Target, S-methylmethionine:homocysteine methyltransferase: MPQINPLTALLESHPFAVLDGALATELEARGCNLADNLWSARVLMENPQRIRDVHLDYFRAGAQIAITASYQATPAGFAARGLTEAQSKALIEQSVKLAKEASEIYRAENPEAGTLLVAGSVGPYGAYLADGSEYRGDYVRSHEEFQLFHRPRIEALLNAGADLLACETLPSFAEIKALADLLSEYPDARAWFSFTLRDDKHLSDGTPLVQVVDALSASPQIVALGINCIALNKTTAALKHLQSLSALPLVVYPNSGETYDAVTKVWHAHGDTCASLAAYLPQWLEAGARLIGGCCRTTPQDIAALSEHH

Starting design, a 69-residue minibinder: RRRRKELREALLELRIALRAEFSQILLAKISEKYGDPEDSEKAREIYKAMAKEFDEAMEEFIEEFLEEQ

A model of the two together, with the target as the first chain:
Amino acid sequence: MPQINPLTALLESHPFAVLDGALATELEARGCNLADNLWSARVLMENPQRIRDVHLDYFRAGAQIAITASYQATPAGFAARGLTEAQSKALIEQSVKLAKEASEIYRAENPEAGTLLVAGSVGPYGAYLADGSEYRGDYVRSHEEFQLFHRPRIEALLNAGADLLACETLPSFAEIKALADLLSEYPDARAWFSFTLRDDKHLSDGTPLVQVVDALSASPQIVALGINCIALNKTTAALKHLQSLSALPLVVYPNSGETYDAVTKVWHAHGDTCASLAAYLPQWLEAGARLIGGCCRTTPQDIAALSEHH
Amino acid sequence: RRRRKELREALLELRIALRAEFSQILLAKISEKYGDPEDSEKAREIYKAMAKEFDEAMEEFIEEFLEEQ
């Protein structure tokens, strides 16, 4: 059956697709303890409905694509915690099931809802190391080792019915190439690739984006390219550069522009930064962004503001 | 031939696991002596240098071990 590009229905029906926002800060607001570098495993095992509830809040805010709680969920990471391969697979599959359950709940509330998608999150090897290297790209691994690391999570996400993969926060050109090649073993799979950057023209590991995009141009399975987990004020220049390199729809989901109030000791989304995602929307659309949402510390309110211009 | 391929995959899986443990231990030790690598360029440079040495040593070990088998 020809569901070749799962984004087609959204992008033909809307000027852009609305992604969700941050999972971690919303879970903390619901009382989840995230003082663990593999917090997703703890929440998946102990309070899975909290994850579903966050996904549902984002759908209610207008998100059309939920990104699963699998960014750091790898069999290698779970094995370090004493889980078997079967247990690890089940937790990764559960991350997809929870997002799908949330979409079903939302659709029951809103029978006229259009297309809703679940994107299986695939974080980089640097996220597994938990040493900040997902923003530096300063790890070196062979093509074979990257594929050995990534294969079991990708298989679990696809087997659980993820509509596409979000290969996100990618800092390493060698890893990006290994992932693209790995996807060719799953010919029905589609993915977006989003990067961390050293500057508006270079991947975190220093590789010029022109080389990255050129290397990925041969893969029909990559349906969008972009950037995530980037400062809000650095997004437009990077998108314009990517637009000059690729005809693919671009994806952008930056970190919140909130500021710290030293008097009250809380983060505020008020003032100039409160509407800052929505304020960037015209620039992003002009720069070719067609998948738009939030990353760290963004909220359902931020997503609702984007959705109002949808 | 099959045995060699299976041994290589096992060694790569071992390298994956050891590297993560090395990173966490090294970050803790560096933070004690030099401050958090996110806040100190000196700490960051030391971490990166030691991580590079670990990666190179493990790669050399794996290649030499497989050649001897």

The site combines a helical surface of the target (hydrophobic Tyr125, Tyr128, Leu129, Leu148 and Phe149, with acidic Glu144 and Glu145) and loops carrying Asp131, Arg136 and Arg141. The binder's first helix makes most of the starting contacts, while its second reaches the loops. All structures and outcomes here are computed, not measured.

## Round 1: L12M

The starting design is the first reference, the best so far. Its Leu12 packs against target Glu144. Given L12M, the variant is expected to bind less well than the reference. No reliable pose emerges, so the contacts offer no explanation.

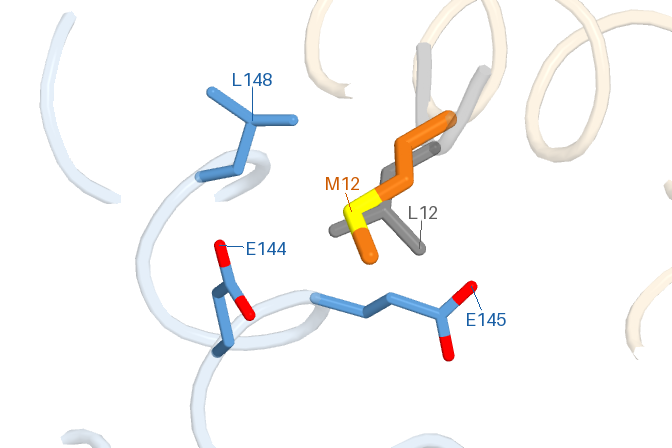
L12M beside target Glu144, Glu145 and Leu148, with the old side chain gray, the new one orange and target residues blue. Here and below, any dashes link polar atoms that lie close in one sampled model; the description keeps to bonds found in a majority of the models.

## Round 2: R15K

Binder Arg15 forms a salt bridge with target Glu145, hydrogen-bonds to the Val140 backbone and lies near the like-charged Arg141. Relative to the reference, R15K leaves the predicted association about the same and is not kept. Lysine loses the hydrogen bond but retains the salt bridge, suggesting that the charge matters more.

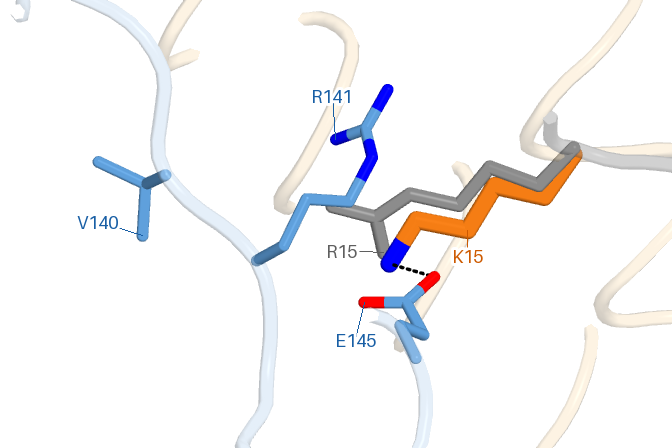
R15K with target Val140, Arg141 and Glu145.

## Round 3: L27W

Binder Leu27 rests against target Asp131. The computed reading of L27W is a probable loss in affinity. The variant cannot be placed with confidence; tryptophan may simply fit this loop less well than leucine.

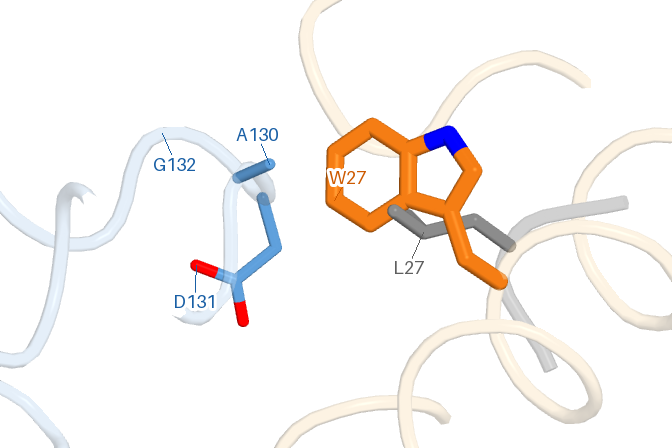
L27W with target Ala130, Asp131 and Gly132.

## Round 4: I16Y/L27F

Binder Ile16 packs among target Tyr125, Tyr128, Glu145 and Phe149, and its backbone hydrogen-bonds to Tyr128. Leu27 lies on target Asp131. With I16Y/L27F, the binder's predicted hold loosens. The pose is uncertain, and either new ring could be responsible.

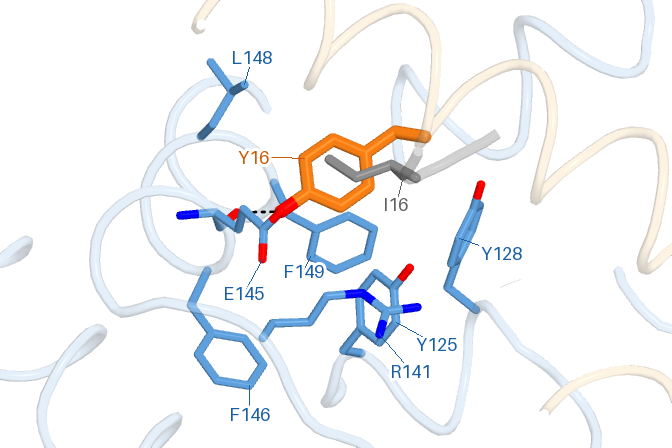
I16Y among target Tyr125, Tyr128, Glu145 and Phe149.

## Round 5: R19H

Binder Arg19 packs on target Leu129, close to the positive charge of Arg141. With R19H in place, the binder is predicted to outbind the reference by a wide margin, and this variant becomes the reference. His19 hydrogen-bonds to target Tyr125 and Arg141 and packs against both, as well as Leu129. The likely benefit is that a compact, mostly neutral ring replaces charge repulsion with polar contacts.

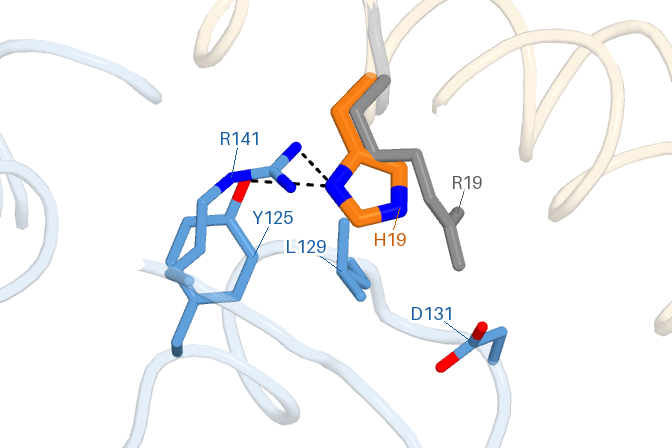
R19H with target Tyr125, Leu129, Asp131 and Arg141.

## Round 6: R15E

Binder Arg15 now lies against target Arg141 while still pairing with Glu145. Given R15E, the variant is expected to fall short of the reference. Glutamate forms a salt bridge with Arg141 but puts like charge beside Glu145, and binder His19 loses its hydrogen bond to Arg141. Of the two target charges, Glu145 seems the better partner for this position.

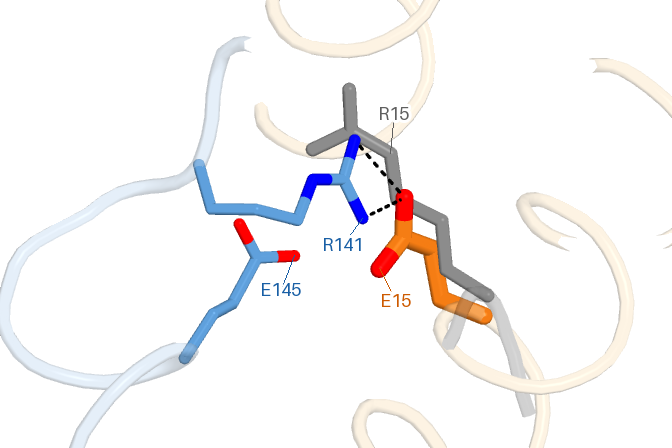
R15E with target Arg141 and Glu145.

## Round 7: R15H/I16V

Binder Arg15 pairs with target Glu145, and Ile16 sits against target Tyr125, Tyr128 and Phe149. Relative to the reference, R15H/I16V greatly weakens the modelled association. No dependable pose is found. Losing the positive charge or shortening the hydrophobic side chain could each contribute.

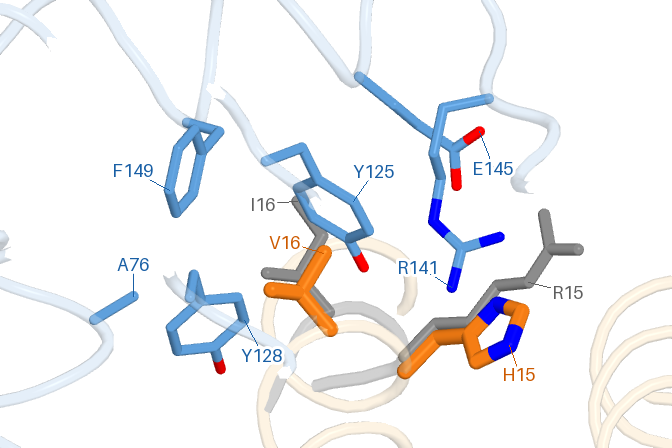
R15H/I16V overlaid on the reference pose, with target Tyr125, Tyr128, Arg141, Glu145 and Phe149.

## Round 8: E13L/Y47V

Binder Glu13 only grazes target Leu148, whereas Tyr47 packs on target Asp131 and hydrogen-bonds to it. The prediction for E13L/Y47V is a large loss in affinity, with no settled pose. Valine cannot supply tyrosine's hydrogen bond, a plausible cause, but neither change is tested alone.

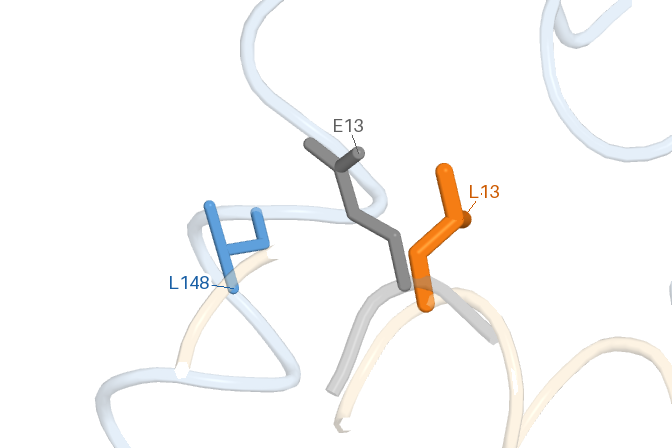
E13L overlaid on the reference pose, beside target Leu148.

## Round 9: R15Y

This change returns to binder Arg15, between target Arg141 and Glu145. With R15Y, the predicted hold on the target loosens sharply. There is no trustworthy pose to inspect, but the variants at this position together point to a need for a long, flexible, positive side chain.

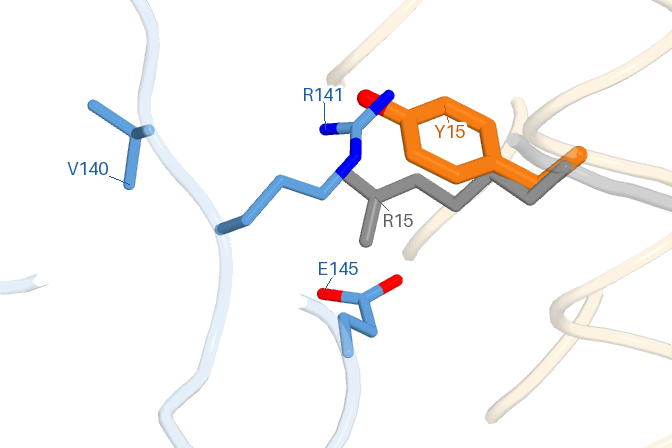
R15Y overlaid on the reference pose, with target Val140, Arg141 and Glu145.

## Round 10: E21V/R44K

Binder Glu21 and Arg44 just brush target Ala80 and Arg136, respectively. With E21V/R44K in place, the binder is predicted to roughly match the reference, which stays. Val21 has no lasting target contact, and Lys44 packs on Arg136. Both positions look peripheral.

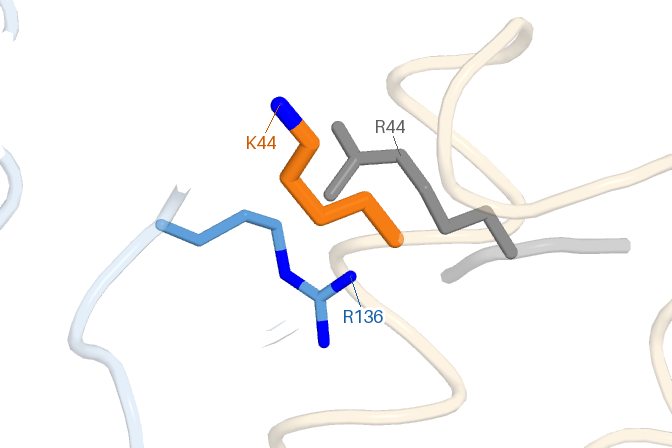
R44K beside target Arg136.

## Round 11: E9K/A20G

Binder Glu9 sits near the like-charged target Glu144, and Ala20 packs on target Tyr128. Given E9K/A20G, the variant is expected to surpass the reference, and it takes over that role, with R19H retained. Lys9 packs on target Leu148, while Gly20 only skims Tyr128 and Leu129. Relief of repulsion near Glu144 may help, as may extra room beside Tyr128; the round cannot separate them.

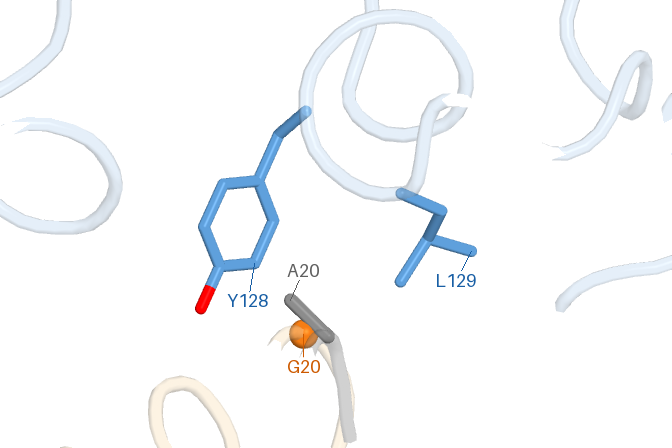
A20G with target Tyr128 and Leu129.

## Round 12: S23A

Binder Ser23 makes faint contact with target Leu129 and Asp131. Relative to the reference, S23A does not appreciably alter the computed association and is set aside. Alanine still brushes Leu129, so the serine hydroxyl seems to add little.

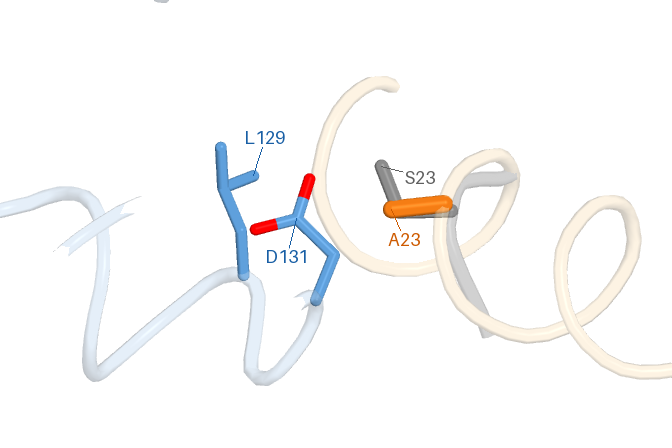
S23A with target Leu129 and Asp131.

## Round 13: Q24F

Binder Gln24 hydrogen-bonds to target Asn37 and to the backbone of Leu129 and Ala130. The model's reading of Q24F is a probable drop in affinity. Phenylalanine merely grazes Asn37 and cannot replace those bonds. Binder Ser23 picks up a hydrogen bond to the Leu129 backbone, apparently too little to compensate.

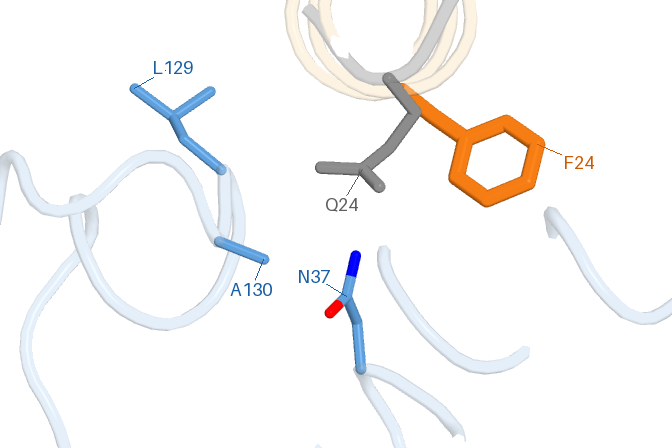
Q24F with target Asn37, Leu129 and Ala130.

## Round 14: K48L

Binder Lys48 packs against target Arg136 despite their like charges. With K48L, the predicted hold is essentially unchanged, and the reference stands. Leucine packs on target Asp138 instead, and binder Glu38 gains a salt bridge with Arg136. This edge of the interface seems to accept either arrangement.

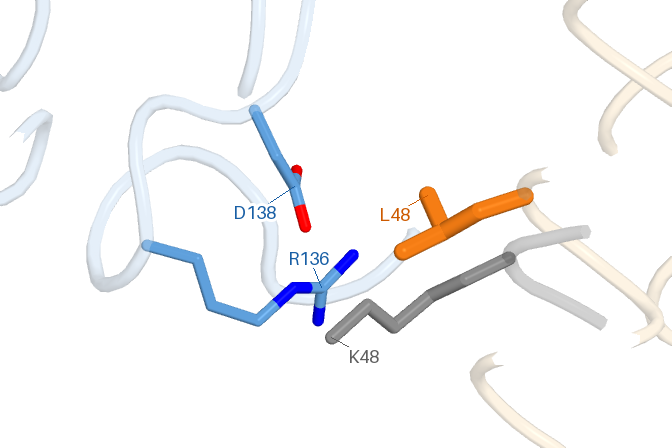
K48L with target Arg136 and Asp138.

## Round 15: D55F

Binder Asp55 forms a salt bridge with target Arg141. With D55F in place, the binder is predicted to bind far more weakly than the reference. Phenylalanine hardly reaches Arg141, and binder Arg15 loses its packing on target Arg141 and Glu145. Although binder Glu59 now pairs with Arg141, the acid seems to be needed at position 55 itself.

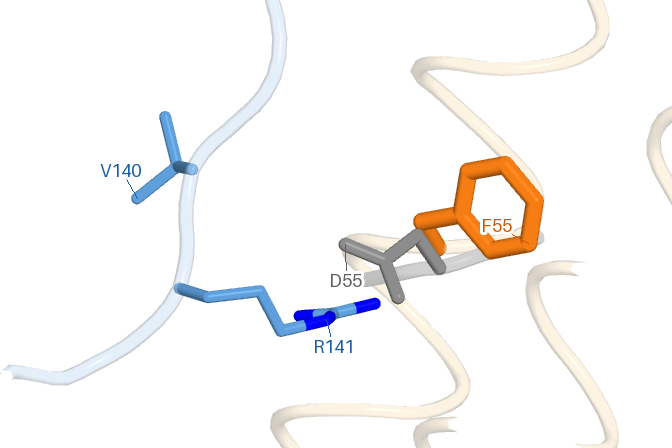
D55F with target Val140 and Arg141.

## Round 16: L27N/K48L

Binder Leu27 lies on target Asp131, and Lys48 on target Arg136. Given L27N/K48L, the variant is expected to trail the reference. Leu48 again packs on target Asp138. Asn27 makes only slight contact with target Ala130, and binder Gln24 loses its hydrogen bonds to the target backbone. Since K48L alone makes little difference, L27N is the likelier cause, perhaps because leucine's shape seats this part of the helix against the loop.

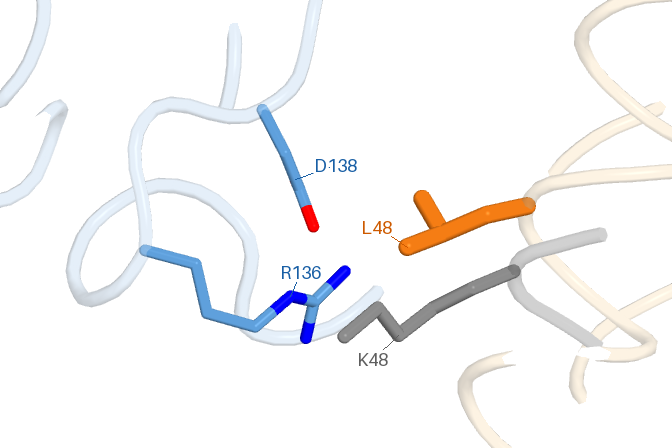
K48L, from the L27N/K48L variant, with target Arg136 and Asp138.

## Round 17: R8K/K48L

Binder Arg8 forms a salt bridge with target Glu144, and Lys48 lies against target Arg136. Relative to the reference, R8K/K48L leaves the modelled association much as it was and is not carried forward. Lys8 preserves the salt bridge, while Leu48 lightly touches target Arg136 and Asp138. Either basic residue seems adequate at position 8.

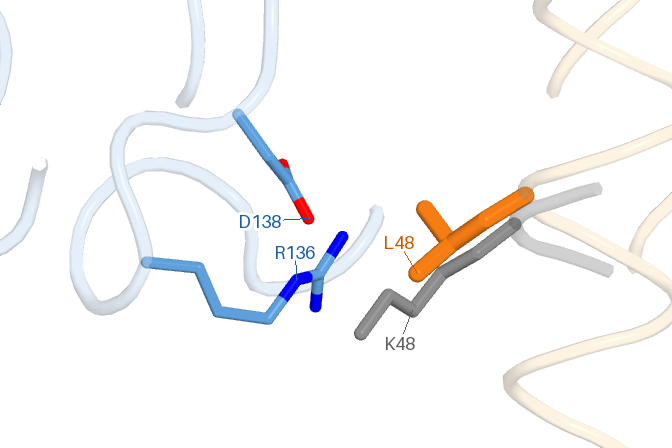
K48L, from the R8K/K48L variant, with target Arg136 and Asp138.

## The resulting design

The best design overall is the round 11 variant, E9K/R19H/A20G relative to the start. It is predicted to bind far better than the starting design, and its interface is modelled with confidence.

Final sequence: RRRRKELRKALLELRIALHGEFSQILLAKISEKYGDPEDSEKAREIYKAMAKEFDEAMEEFIEEFLEEQ

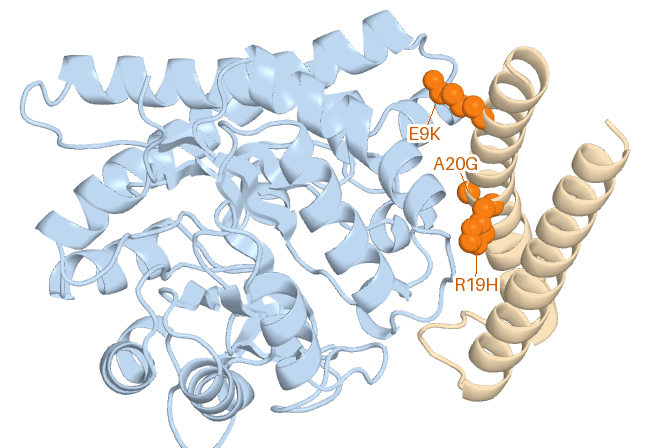
The final complex, with the target pale blue, the binder pale orange and the side chains that differ from the start as orange spheres.

## What the predictions favor

Around target Arg141, the predictions favor histidine at binder position 19, which also hydrogen-bonds to target Tyr125, and an acid at position 55. Toward target Glu144 and Glu145, they favor arginine or lysine at binder positions 8 and 15. Lysine at 9 and glycine at 20 are favored as a pair.

Binder Leu12 and Ile16 supply aliphatic packing against target Leu148 and the aromatic patch, respectively. Along the target's Leu129 to Asp131 stretch, the preferred arrangement keeps binder Gln24 and Tyr47 for hydrogen bonds and Leu27 for shape, although the evidence for Ile16 and Tyr47 comes only from paired changes. Binder positions 21, 23, 44 and 48 tolerate the substitutions tried.

The predictions argue against like charge near target Arg141 at position 19, an acid or ring at 15, methionine at 12, aromatics or asparagine at 27, and trading the polar contacts of binder Gln24 or Asp55 for hydrophobic bulk.